Designing a minibinder against a mite peroxiredoxin-family protein

The binder covers an exposed strand of the target, the loop that follows it, and one face of a neighbouring helix. Much of this surface is hydrophobic, with charged side chains around its rim. The target is a peroxiredoxin C-terminal domain-containing protein from Acariformes, and the sequence used may be just one domain of it.

Target sequence: MLDANASNTLTVRAVFIIGPEKKVRAVISYPASTGRNFDEILRVVDSLQVTDKKQGLVTPVEWKVGGEYLVKPGCDAPKDARVVPLPSGKEYLKFTKGGD

Starting minibinder, 90 residues: QEEVERLRLSSVPGAWLLVDVVEGDPPELRIIDANTREPLYVIRAPEGRDAELVVAALPPAPDRPDRPRFRVMLVLPDGSRRIYIVELDN

Co-folded model of the target and the binder:
Amino acid sequence: MLDANASNTLTVRAVFIIGPEKKVRAVISYPASTGRNFDEILRVVDSLQVTDKKQGLVTPVEWKVGGEYLVKPGCDAPKDARVVPLPSGKEYLKFTKGGD
Amino acid sequence: QEEVERLRLSSVPGAWLLVDVVEGDPPELRIIDANTREPLYVIRAPEGRDAELVVAALPPAPDRPDRPRFRVMLVLPDGSRRIYIVELDN
């Protein structure tokens, strides 16, 4: 059970990203002491937009606009996928520019 | 008895929007078109108040499930609060 008075009066800054279906798609919360990075917020928007269009793909860690996508485990990889070898021999890491 | 004000704001069809509170005296709620990076709406706390704006997302109204809503709480220095329900309409 949360202390509603303490929690509600301590500041977090939140930016809400609303998609074209008029639903909240992401919430980015910052402590009050940290300024928002608008370029980062827009990068999240770009990731949501591209992954909405490209089923089976996600943006990997450290992704920048124009970078490669990671193929979700269990999804079919595009034929241009680059498989990164693992010491185990497993093919979990498959990257693609989107195949279109 | 209604301390709650309701605002319905037109949205751009197909747009991606950002809902953000910008620090200041007074603080502002901004609704920003992510594509153009321009604010579509700026909602300011009343003039002359050293206040906080606190924003939370609400479930949409049952009869308007496609229209996001936000509770915007203005917290005044004396601890009193005013509530605005902001709905993105159209």

Nothing here was tested in the laboratory: all structures and all effects on binding are a model's predictions. Each candidate carries one mutation in the binder and is compared with the running best, which at first is the starting design.

Q: What does L17Y, in the binder's second strand, do to the ranking?

A: The candidate ranks about the same, and the mutation is not kept. Leucine and tyrosine both form a backbone hydrogen bond with target Ile18 and rest against that residue. Backbone pairing is open to either side chain, and the ring finds no new partner.

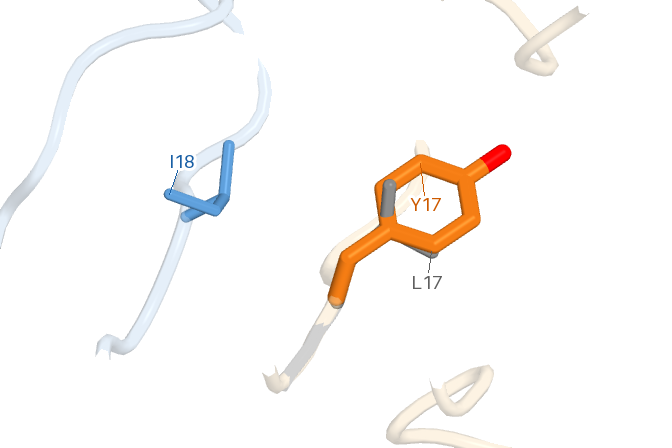
L17Y beside target Ile18, with the old side chain in gray, the new one in orange and target residues in blue. These views use one predicted model apiece and draw its polar contacts as dashes; some don't hold up in repeat predictions, and the text doesn't count them.

Q: How does V19I, further along the same strand, compare?

A: It is level with the running best, which stays in place. Isoleucine preserves valine's backbone hydrogen bond and side-chain contact with target Phe16, and its extra carbon reaches target Ile18. Meanwhile binder Glu23 loses its salt bridge to target Arg36, so the gain and the loss may cancel.

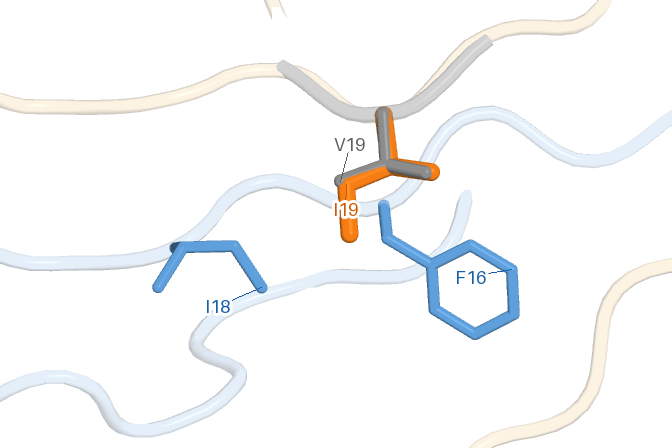
V19I with target Phe16 and Ile18.

Q: What follows from F70L, in the binder's sixth strand?

A: Predicted binding is essentially unchanged, and Phe70 stays. The phenyl ring lies against target Phe16 and Ile18, whereas leucine only grazes Phe16. The ring's contribution therefore seems dispensable, perhaps because binder Val19, Val55 and Ala57 also cover Phe16.

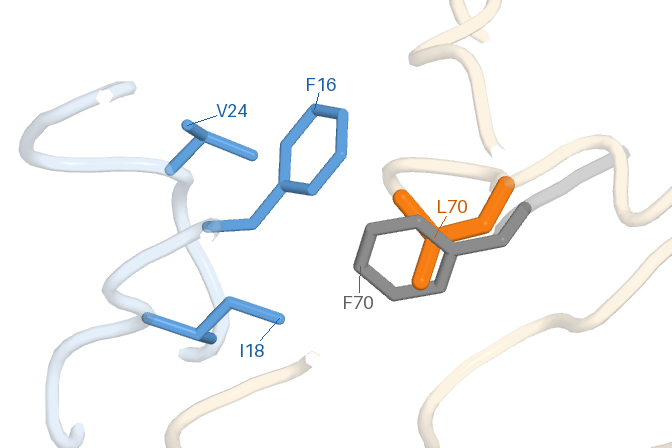
F70L near target Phe16, Ile18 and Val24.

Q: How does G14M, in a binder loop, fare?

A: The ranking hardly moves, so glycine is retained. Gly14 only brushes target Pro20, and methionine makes similarly faint contact with Pro20, Glu21 and Lys22. This largely polar loop appears to offer no pocket in which to bury a long hydrophobic side chain.

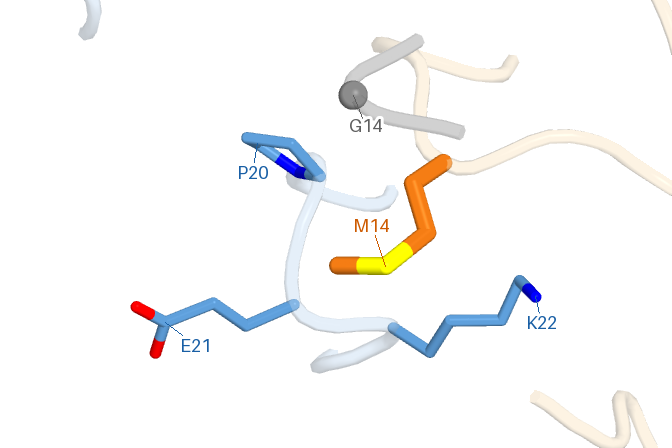
G14M beside target Pro20, Glu21 and Lys22.

Q: What is the effect of L18I, in the second strand?

A: It is predicted to improve binding and becomes the running best. Leucine touches target Ile17, Phe38 and Ile41. Isoleucine keeps the two helix residues, Phe38 and Ile41, but gives up Ile17, and binder Asp20 loses contact with target Val15. These changes do not explain the gain. One possibility is that isoleucine, which branches close to the backbone and favors strands, steadies the binder's pairing edge while still suiting the hydrophobic patch.

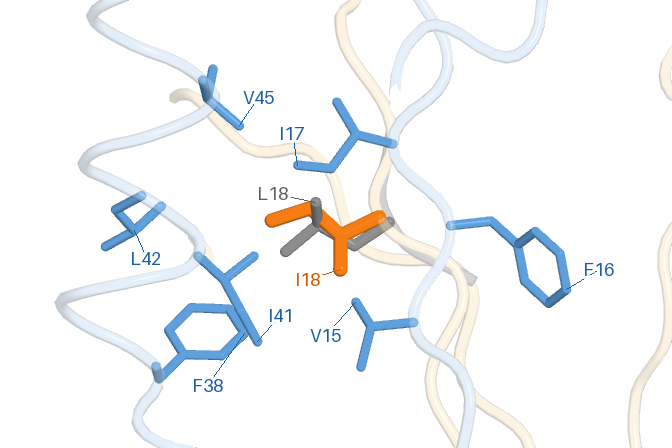
L18I among target Ile17, Phe38, Ile41 and neighbouring residues.

Q: With L18I carried forward, where does V21P in the second strand rank?

A: It ranks alongside the running best and is not adopted. Valine's backbone hydrogen bond to target Arg36 survives, presumably because it uses the carbonyl oxygen, which proline also has. The ring adds contact with target Ala14 and Val15, but to no evident advantage.

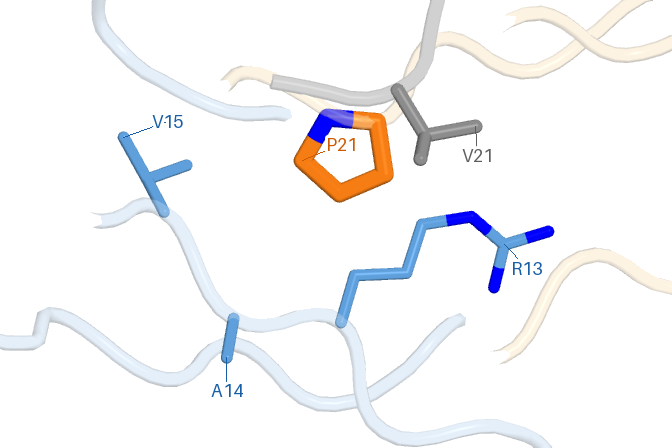
V21P next to target Arg13, Ala14 and Val15.

Q: What happens with E52Q, in the binder's fifth strand?

A: The score is about the same, and Glu52 remains. Neither glutamate nor glutamine holds a lasting contact with the target. The swap removes a negative charge while preserving size and shape, which suggests that this charge matters little to the interface.

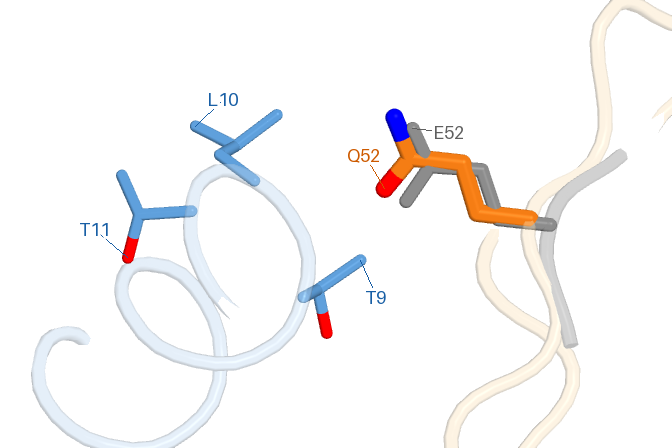
E52Q with target Thr9, Leu10 and Thr11.

Q: How does W16R, in the loop leading into the second strand, turn out?

A: It ranks far worse and is discarded. Tryptophan spans target Ile17, Gly19, Pro20 and Arg25, together with Val45, Leu48 and Gln49 on the helix. With arginine, the model cannot place the binder reliably, so no new contacts can be described. A plausible cause is the loss of the broad ring, compounded by a positive charge at a largely hydrophobic site beside Arg25.

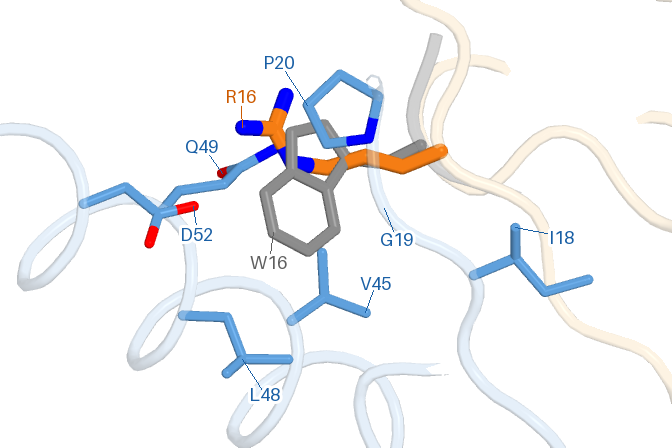
W16R with target Gly19, Pro20, Val45, Leu48, Gln49 and Asp52.

Q: What does W16A do at that position?

A: This mutation is predicted to impair binding, so tryptophan stays. Alanine makes only glancing contact with target Ile18, Gly19, Pro20 and Gln49. Elsewhere, binder Asp20 regains target Val15 and binder Asn35 forms a hydrogen bond to Gln49. Neither appears to make up for the space left between the target's loop and helix.

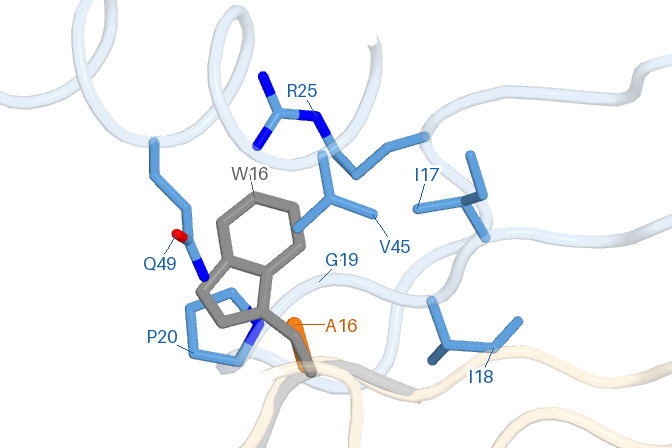
W16A with target Ile18, Gly19, Pro20, Val45 and Gln49.

Q: And how does W16Y compare with the running best?

A: It ranks lower and is dropped. Tyrosine retains most of tryptophan's partners, including target Ile17, Val45 and Leu48, and forms hydrogen bonds to target Arg25 and Asp52. Binder Asn35 again bonds to target Gln49. The contacts alone would not suggest a loss. The larger double ring may simply fill the site better, while exposed hydrogen bonds must compete with water.

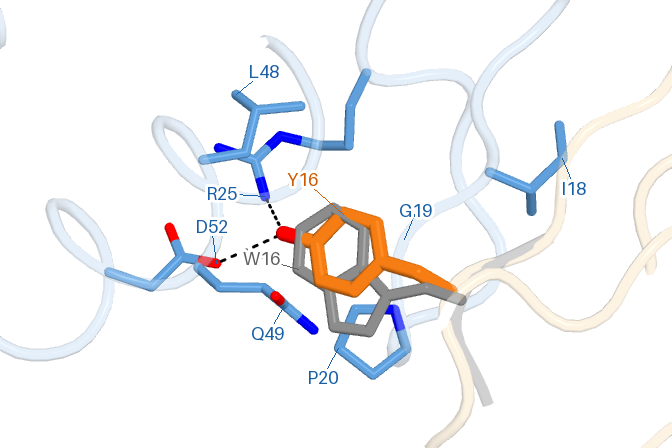
W16Y with target Arg25, Leu48, Gln49 and Asp52.

Q: What comes of P68S, in the loop before the sixth strand?

A: No clear change in binding is predicted, and proline is kept. Pro68 leans against target Lys22. Serine, which has both a backbone NH and a hydroxyl, instead forms hydrogen bonds to the backbone of target Lys22 and Val24, while binder Leu88 comes to touch target Ile18. The added bonds may be offset by a more flexible loop.

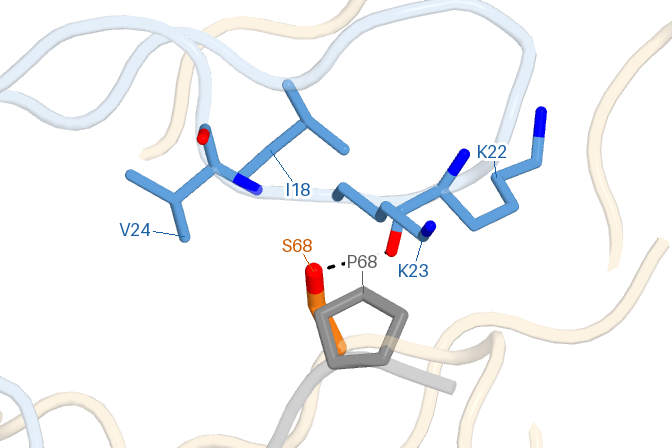
P68S beside target Ile18, Lys22, Lys23 and Val24.

Q: How does S11R, in a loop near the binder's N-terminus, fare?

A: It is inferior by the score and is not carried forward. Serine makes a hydrogen bond with target Lys22. Arginine loses that bond and lies against the lysine, bringing like charges together. The repulsion and the missing bond probably explain the drop, which renewed contact between binder Asp20 and target Val15 does not prevent.

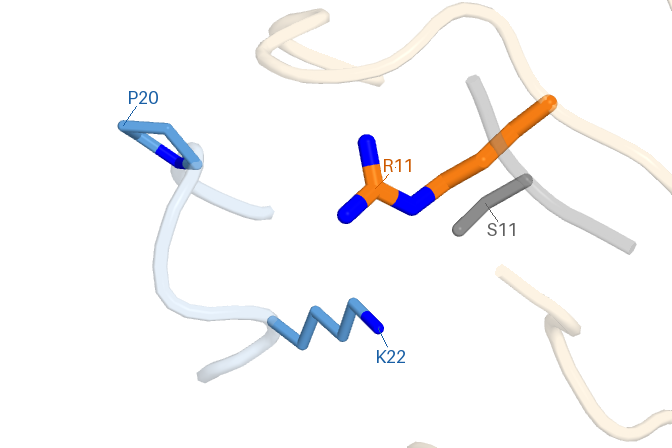
S11R next to target Pro20 and Lys22.

Q: Back at position 16, what is the result of W16M?

A: The candidate ranks worse, leaving the running best as it is. Methionine touches target Ile17, Gly19, Val45 and Gln49 but misses Pro20, Arg25 and Leu48, and the bond from binder Asn35 to Gln49 reappears. Hydrophobicity alone seems insufficient, since a thin, flexible chain cannot cover what a flat indole ring does.

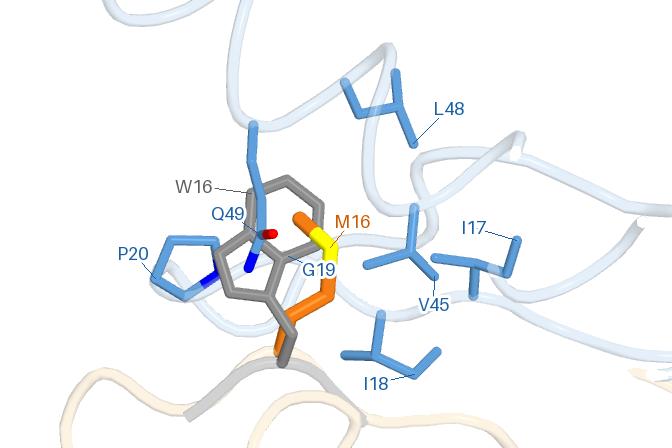
W16M with target Ile17, Gly19, Pro20, Val45, Leu48 and Gln49.

Q: Where does W16Q place?

A: It ranks lower than the running best and is set aside. Glutamine reaches target Gly19, Pro20 and Gln49 but loses Arg25 and the hydrophobic Ile17, Val45 and Leu48. Binder Asn35 bonds to Gln49 here too. Taken together, the substitutions suggest that the site rewards tryptophan's combination of size, flatness and nonpolar surface.

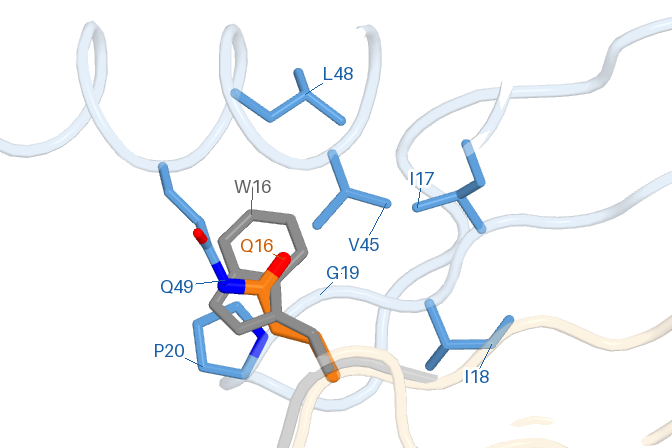
W16Q with target Ile17, Gly19, Pro20, Val45, Leu48 and Gln49.

Q: What does N35G, in the loop after the third strand, change?

A: It makes little difference to the ranking, and asparagine stays. In the running best, Asn35 only skims target Gln49, and glycine has no persistent contact at all. There is apparently little to lose here, which fits the failure of Asn35's hydrogen bond to rescue the position 16 variants.

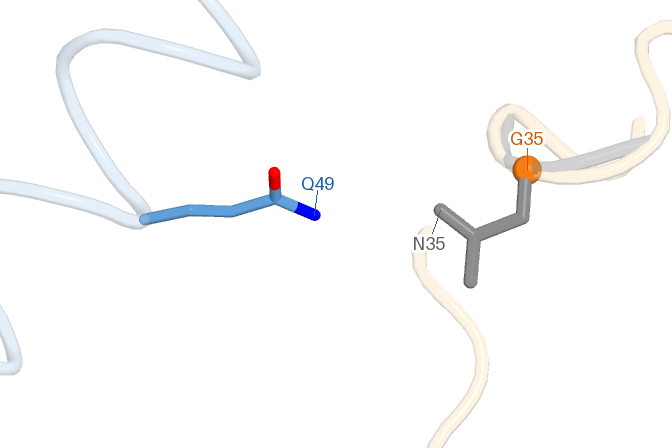
N35G near target Gln49.

Q: How does D20M, in the second strand, compare?

A: It ranks higher and joins L18I in the new running best. Aspartate touches target Arg36 and forms a salt bridge with it. Methionine gives up the charge pairing but stays against Arg36 and extends to target Val15, Phe38 and Ile41. Covering this hydrophobic patch, which binder Ile18 also meets, is probably worth more than a salt bridge at its edge.

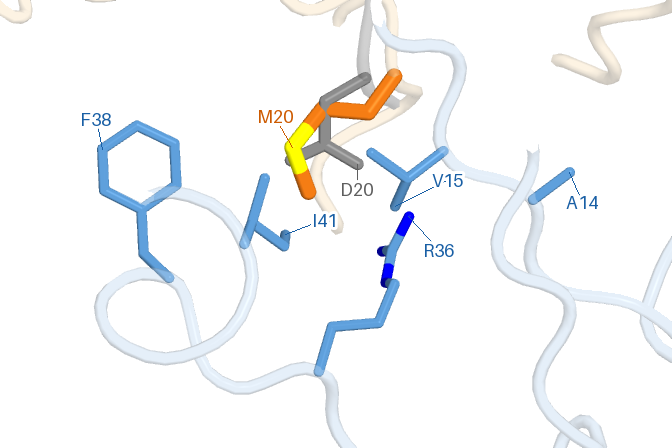
D20M among target Ala14, Val15, Arg36, Phe38 and Ile41.

Q: On that background, what is the effect of E52P in the fifth strand?

A: The model predicts impaired binding, and the mutation is rejected. Neither residue has a stable target contact, so the interface contacts offer no explanation. Since glutamine was tolerated earlier, losing the charge is an unlikely cause. Proline restricts the backbone and lacks an amide hydrogen, so it may disturb the binder's own sheet.

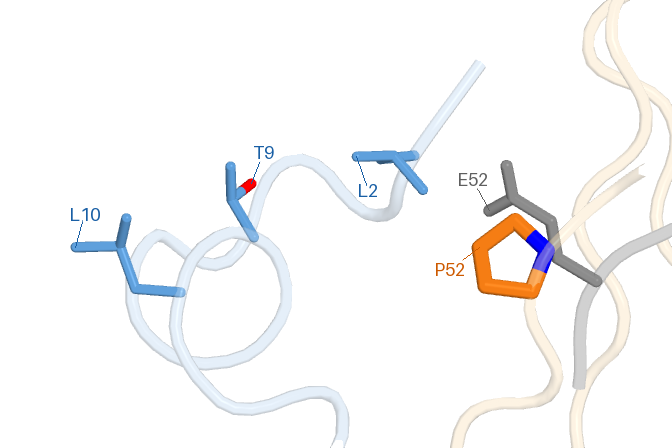
E52P with target Leu2, Thr9 and Leu10.

Q: How does L17Y fare now that L18I and D20M are present?

A: It again ranks about the same and is not kept. Tyrosine reproduces leucine's backbone hydrogen bond and side-chain contact with target Ile18. Binder Asn35 gains a hydrogen bond to target Gln49, while binder Val19 loses its side-chain contact with target Phe16. On both backgrounds, the ring seems to add nothing over leucine.

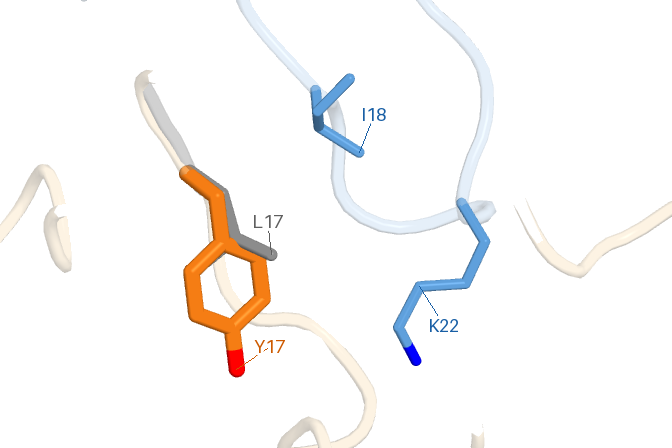
L17Y beside target Ile18 and Lys22.

The best design overall carries L18I and D20M. It ranks far better than the starting design, and its interface is predicted with confidence.

Final sequence: QEEVERLRLSSVPGAWLIVMVVEGDPPELRIIDANTREPLYVIRAPEGRDAELVVAALPPAPDRPDRPRFRVMLVLPDGSRRIYIVELDN

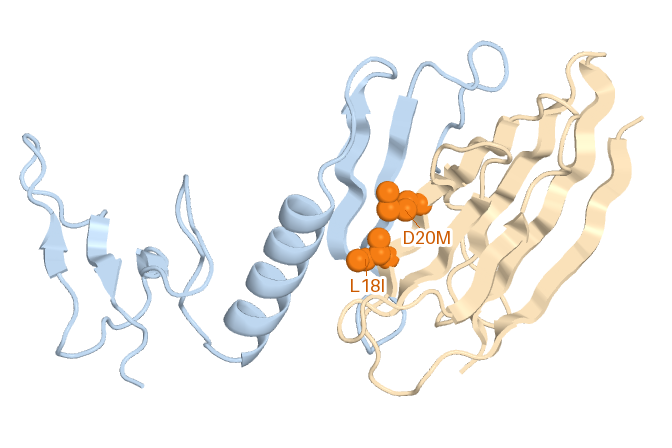
The final complex, with the target in pale blue, the binder in pale orange and the side chains changed by L18I and D20M as orange spheres.

For this target, the predictions favor a binder strand that pairs with the exposed target strand, with binder positions 17 and 19 making backbone hydrogen bonds to target Ile18 and Phe16. Leucine or tyrosine serves at 17, and valine or isoleucine at 19. The side chains that matter most alternate with these. Position 16 calls for tryptophan, bridging the target's Gly19 and Pro20 to Val45, Leu48 and Gln49. Position 18 prefers isoleucine to leucine against target Phe38 and Ile41, and in the final model it also reaches Val45. Position 20 prefers a long hydrophobic methionine to aspartate, covering target Val15, Phe38 and Ile41.

At the rim, the favored design keeps a small polar serine at 11 for target Lys22, and its Glu23 forms salt bridges with target Arg13 and Arg36. Binder positions 14, 21, 35, 68 and 70 tolerate the substitutions tried, without benefit. The predictions argue against smaller, polar or charged replacements for binder Trp16, a positive charge at 11 beside target Lys22, and proline at position 52 in the binder's fifth strand.